# Fitting a minibinder to a sigma-70 surface

A tyrosine on our target meets both helices of the starting binder, offering its ring to hydrophobic side chains and a hydrogen bond to an aspartate. It belongs to an RNA polymerase sigma-70 region 2 domain-containing protein from Roseivirga.

Here is the target sequence: MKEVLSDIDIVDLIKSDEKKKVDKAFYNLYSRNYQPIRKFVNSNSGTDSYAEEVFQETLIIFFIKVQKGRYFLDGSIGGYLFSIARNLWLKELKKRRLSIFTSLDDKQDYFEEDDILASHKKLKKVLKLLGDSCKRILEDFYFLKTSMAELTKKYGLGSEAAMKNKKYRCLKGLIELVNKHKLERSDFSENE

And here is our starting minibinder, 63 residues long: MSDLDNPNSPMGRIKRAFDQDRFWVARLQAHFAAGGGPLESPEEADRLDAKIFENVDKTFGLR

Every structure and outcome here is a computed view of the interface, with no laboratory measurement behind it. Edits always name binder positions, and we compare each variant with the working design, the best one so far.

## Along the first helix

We begin with L4M+F32M+D57I. The binder's Leu4, in a loop, lies against target Tyr27. Its Phe32, on the first helix, nestles among target residues including Val178, Arg185 and Phe188, and its Asp57, on the second helix, pairs with target Lys145.

The variant ranks about level, so we keep the starting design. The binder's Met4 preserves the tyrosine contact, Met32 only grazes target Val178, and the salt bridge disappears. The contacts don't explain why these losses cost so little.

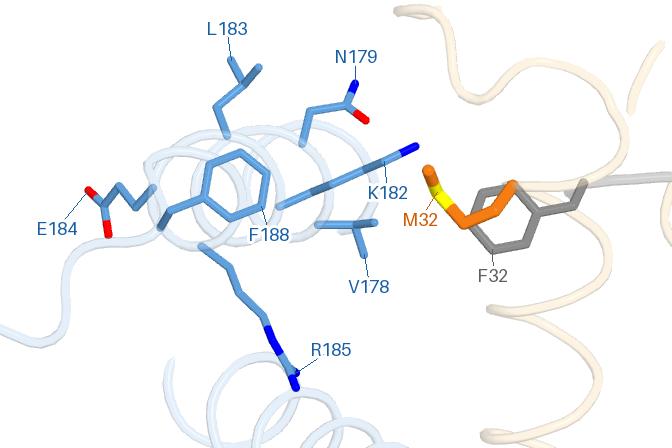
F32M is shown with the old side chain in gray, the new one in orange, and target residues including Val178, Arg185 and Phe188 in blue. Here and below, any dashes link polar atoms that lie close in one sampled model; a bond that most other predictions lack is treated as absent in the text.

Now take Q20R+R27K+P38D. The binder's Arg27 rests on target Leu174, while its Gln20 and loop residue Pro38 brush target Glu139 and Ile175, respectively. The set is expected to make little difference and is dropped. The lysine keeps the leucine contact and the new arginine pairs with Glu139. The aspartate hydrogen-bonds to target Asn179 but sits near target Glu176, so repulsion may offset the gains.

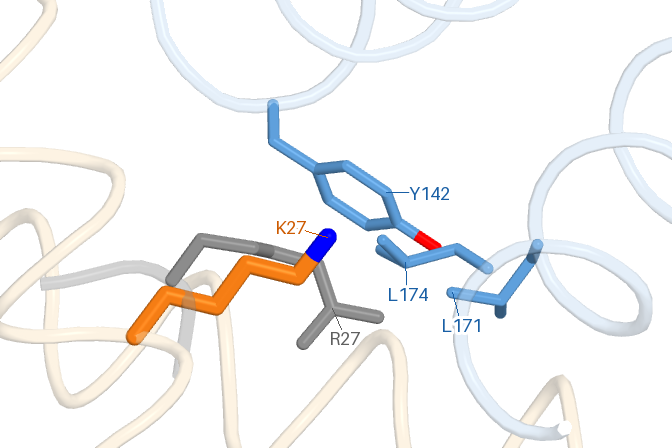
R27K appears beside target Tyr142, Leu171 and Leu174.

What about D21G+A33R+D49A? The binder's Asp21 touches target Ile60 and makes polar links to Gln56 and Lys124, and its Ala33 skims target Arg185. On the second helix, its Asp49 bonds to target Lys167 and Tyr142, our opening tyrosine.

The ranking hardly moves, and the working design stays. The aspartates' polar links vanish and the arginine finds no lasting partner. The binder's Asp46 picks up target Lys167, which may compensate.

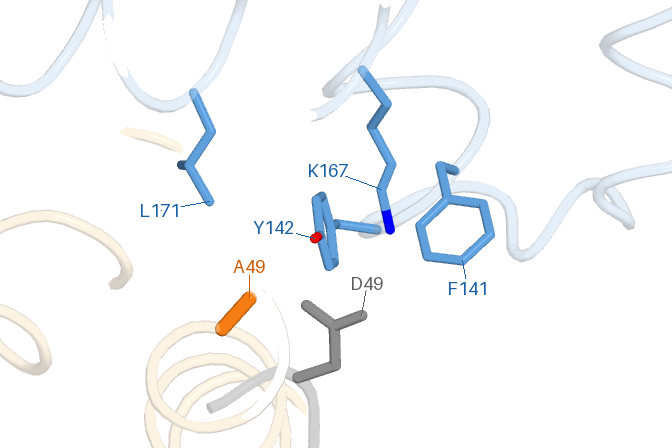
D49A is drawn with target Phe141, Tyr142, Lys167 and Leu171.

H31Y replaces a first-helix histidine that leans on target Ile175. It is predicted to leave the complex about as stable, and we pass over it. The tyrosine adds a hydrogen bond to target Asn179, perhaps balanced by packing lost elsewhere.

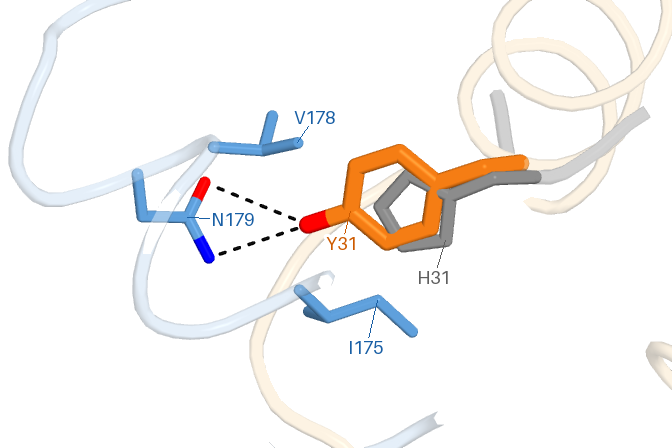
H31Y is shown near target Ile175, Val178 and Asn179.

## Around target Ile60 and Ile175

Next comes D21Y+P42L+L62R. We have met the binder's Asp21, beside target Gln56, Ile60 and Lys124. Its Pro42 starts the second helix against target Tyr168, and its Leu62, in the tail, just reaches target Lys145.

This combination is predicted to stabilize the complex and becomes the working design. The binder's Tyr21 spreads over target Ile60, Phe63, Ile64 and Leu123. Its Leu42 meets target Lys164 and Tyr168, and its Arg62 hydrogen-bonds to the backbone of target Phe143. An aromatic ring plausibly suits the greasy Ile60 patch better than a charge, though we cannot credit any single edit.

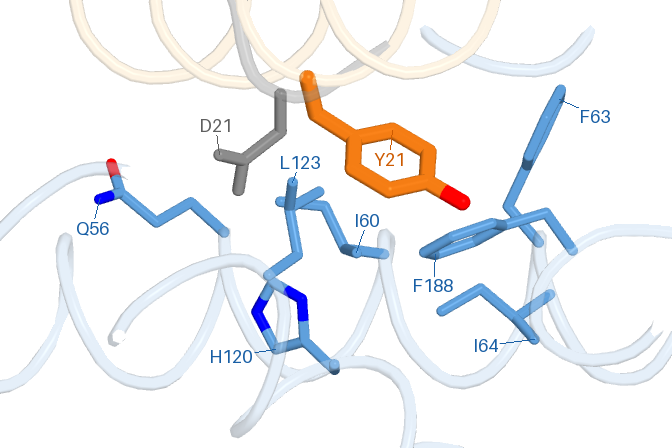
D21Y sits among target residues including Ile60, Phe63, Ile64 and Leu123.

L4D+Y21L+L39S changes that tyrosine and two binder loop residues: Leu4, now only grazing target Tyr27, and Leu39, which covers target Leu171 and Ile175. The variant ranks lower and is discarded. The binder's Asp4 engages Tyr27, but its Leu21 reaches only target Ile60 and His120, and its Ser39 trades packing for a backbone hydrogen bond to target Tyr168. Reduced hydrophobic coverage is a likely cause.

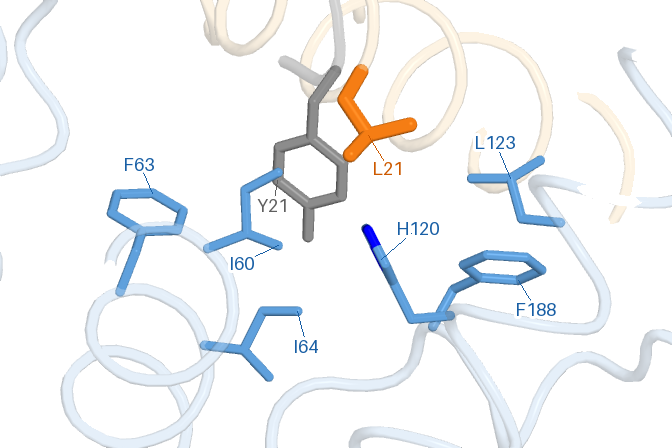
Y21L is shown with target residues including Ile60, Phe63, Ile64 and His120.

We return to H31Y in this new background, where the histidine still touches target Ile175. Here the edit is expected to hurt, so histidine stays. The hydrogen bond to target Asn179 forms as before, and the contacts offer no clear explanation. Notice that the same edit can fare differently once other positions change.

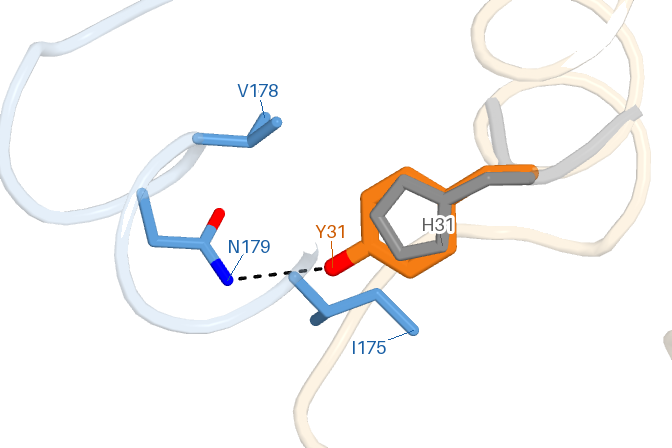
H31Y is drawn again with target Ile175, Val178 and Asn179.

## The second helix and the connecting loop

Consider R22K+D49W+R62K. The binder's Arg22, on the first helix, holds target Asp17 by both charge and backbone and touches target Val22. Its Asp49 bonds to target Tyr142 and Lys167, and its Arg62 to the backbone of target Phe143.

These edits are predicted to destabilize the complex, and we leave them behind. Neither lysine keeps its arginine's bonds, while the tryptophan lies against target Tyr142, Leu171 and Leu174 without the salt bridge. Perhaps arginine's reach and hydrogen-bonding geometry matter beyond its charge, but the bulky tryptophan could also be responsible.

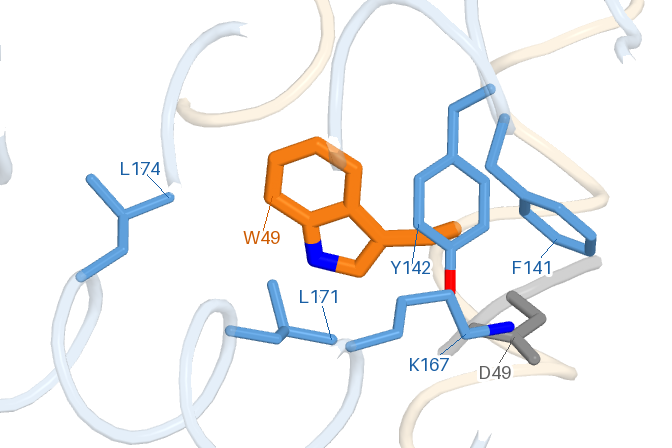
D49W appears with target Phe141, Tyr142, Lys167 and Leu171.

N55Y alters a second-helix asparagine with no persistent target contact. It ranks higher, and we carry it forward. The tyrosine has no regular partner either, so the effect is presumably indirect. The helix may settle differently, since binder Leu48 now meets target Leu171 and binder Leu39 meets target Lys172.

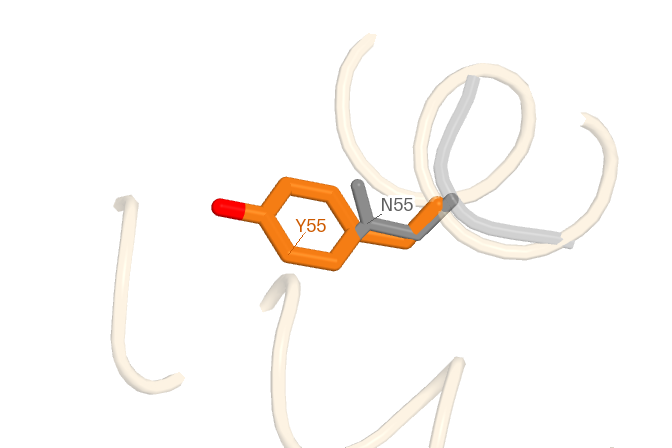
N55Y is shown with no target residue close enough to draw.

Now we try L39S alone, replacing the loop leucine that lies across target Leu171, Lys172 and Ile175. The edit is expected to hurt, and leucine remains. Serine makes only glancing contact with target Tyr168 and Ile175, which suggests that this surface needs a larger, nonpolar side chain.

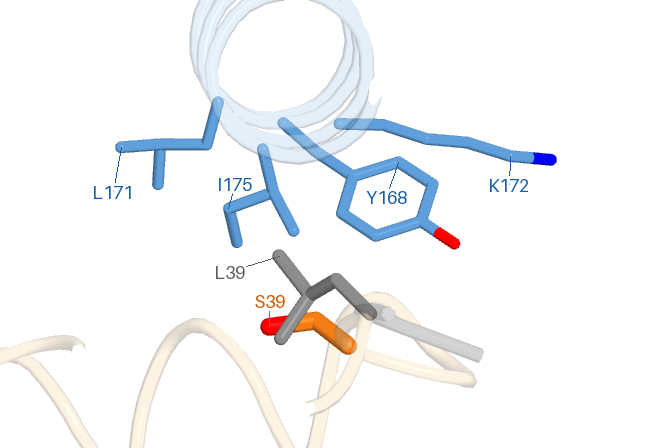
L39S is drawn beside target Tyr168, Leu171, Lys172 and Ile175.

L42F+F53H+F60P runs the length of the second helix. The binder's Leu42 touches target Tyr168, its Phe53 sits against target Phe141, Tyr142 and Lys145, and its Phe60 meets target Phe143.

This variant ranks far lower and is set aside. The new phenylalanine adds target Asn165, but the histidine retains only Tyr142 and the proline leaves Phe143. Lost aromatic packing probably contributes, and proline may also distort the end of the helix.

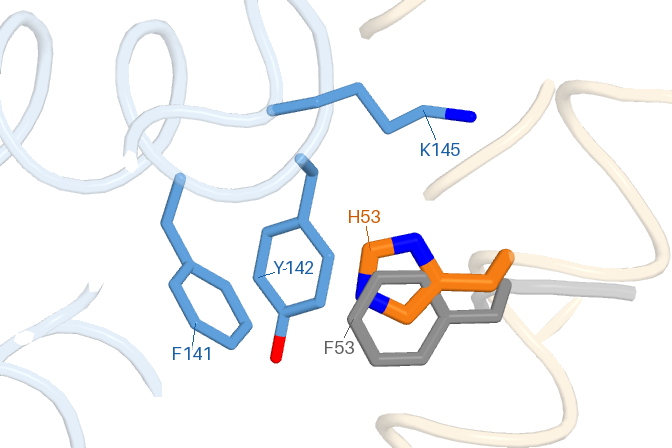
F53H is shown with target Phe141, Tyr142 and Lys145.

In R22Q+F32M+L39P, we replace the arginine holding target Asp17, the phenylalanine beside target Val178 and Leu183 through Arg185, and the leucine covering target Leu171, Lys172 and Ile175. The prediction is a strongly destabilized complex, so the working design stands.

Glutamine loses the salt bridge, methionine keeps only Glu184 and Arg185, and proline shifts from Ile175 toward target Tyr168. Because F32M was tolerated in an earlier combination, suspicion leans toward the other edits.

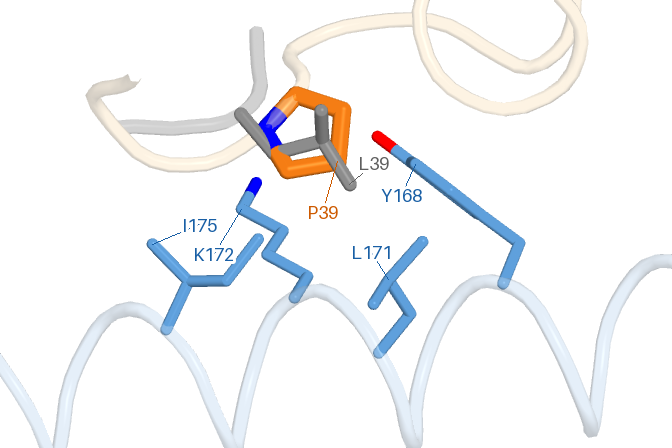
L39P appears beside target Tyr168, Leu171, Lys172 and Ile175.

## The helices and the chain ends

R27V+G61D changes the first-helix arginine resting on target Leu174 and a tail glycine with no settled contact. Together they are expected to help, and both enter the working design. The valine scarcely reaches Leu174, while the aspartate lies against target Lys19. Opposite charges may be favorable there, although no salt bridge is seen, and either edit could account for the gain.

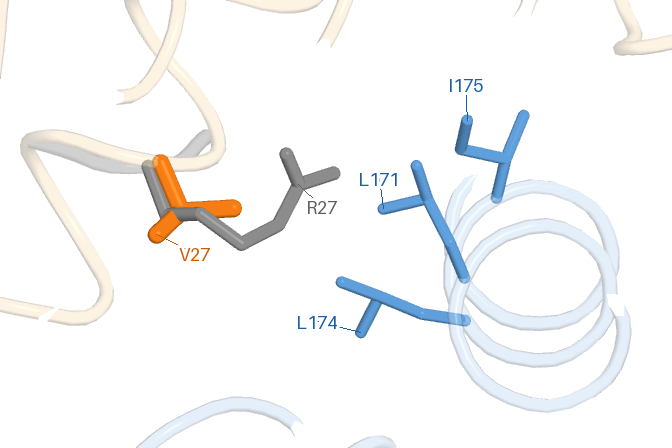
R27V is drawn with target Leu171, Leu174 and Ile175.

With D3E+F32L, we edit a loop aspartate that skims target Tyr30 and the phenylalanine now touching target Val178, Glu184, Arg185 and Phe188. The ranking is essentially unchanged, and neither edit is kept. Glutamate hydrogen-bonds to Tyr30 while leucine gives up Val178 and Phe188, possibly an even trade.

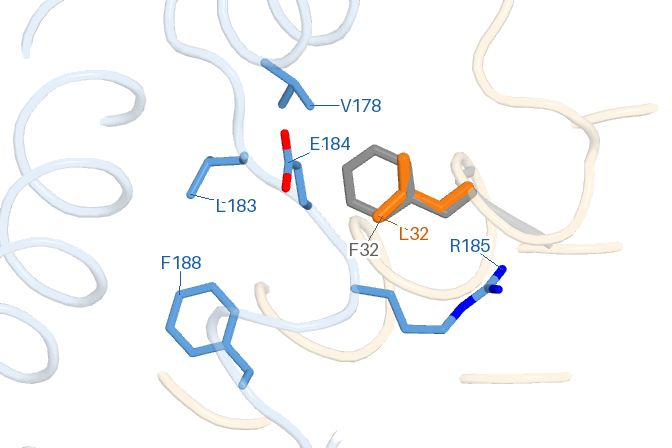
F32L is shown among target Val178, Leu183, Glu184, Arg185 and Phe188.

D3V+R13Y replaces the same aspartate near target Tyr30, along with a first-helix arginine paired with target Glu52. This is expected neither to help nor to hurt, so we stay put. Valine makes no lasting contact, and tyrosine only brushes target Glu52 and Gln56. That salt bridge appears dispensable.

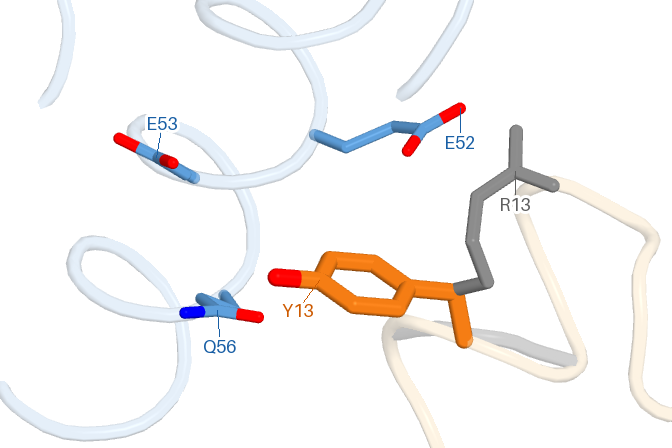
R13Y appears near target Glu52, Glu53 and Gln56.

Now consider Q29M+I52R+F60R. The binder's Gln29, on the first helix, grazes target Phe188. On the second, its Ile52 rests against target Tyr142 and Leu171, and its Phe60 against target Phe143.

The variant ranks lower and is not adopted. Methionine reaches target Arg185, and both arginines keep the old partners while adding hydrogen bonds. However, they put charge on largely hydrophobic surfaces, and binder Arg60 approaches the positive target Lys145. Those costs may outweigh the new bonds.

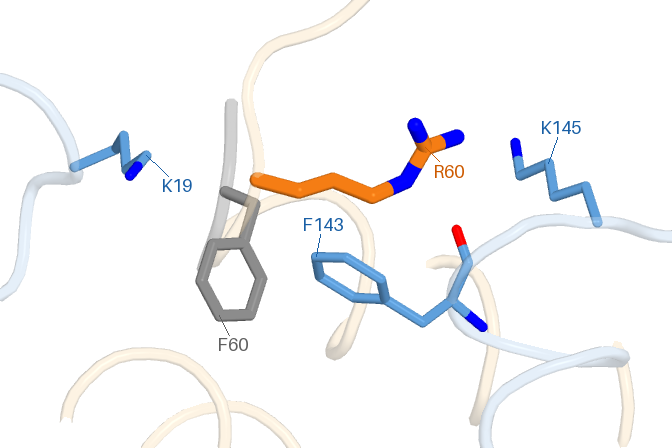
F60R is drawn with target Lys19, Phe143 and Lys145.

## The whole interface

Our best design carries D21Y+R27V+P42L+N55Y+G61D+L62R. It ranks far higher than the start, and its interface is predicted with confidence.

Here is its sequence: MSDLDNPNSPMGRIKRAFDQYRFWVAVLQAHFAAGGGPLESLEEADRLDAKIFEYVDKTFDRR

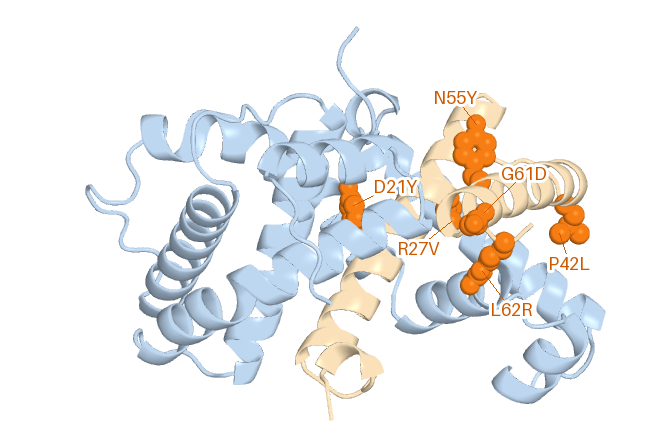
The final complex shows the target in pale blue, the binder in pale orange, and side chains that differ from the start as orange spheres.

So what does this target want? The predictions favor broad hydrophobic coverage. The binder's Ile14 and Phe18 lie against target Phe26, its Phe23 against target Tyr142 and Phe143, and its Trp24 against target Leu127, Leu138 and Leu174. These were never edited, so we infer their importance from contacts alone.

The clearest tested contact preference is for leucine over serine at binder position 39. Combined edits suggest an aromatic ring at binder position 21, hydrophobic side chains at 52, 53 and 60 around target Tyr142 and Phe143, and arginines at 22 and 62 that reach the target's backbone. The predictions also favor binder Tyr55, and Val27 together with Asp61, for less evident reasons, while positions 3, 13 and 32 appear more forgiving.

They argue against putting charge or small polar groups in place of those hydrophobic contacts, against tyrosine at binder position 31 in the improved background, and, tentatively, against proline at 39 or 60. On this surface, an extra hydrogen bond is often not enough to improve predicted binding.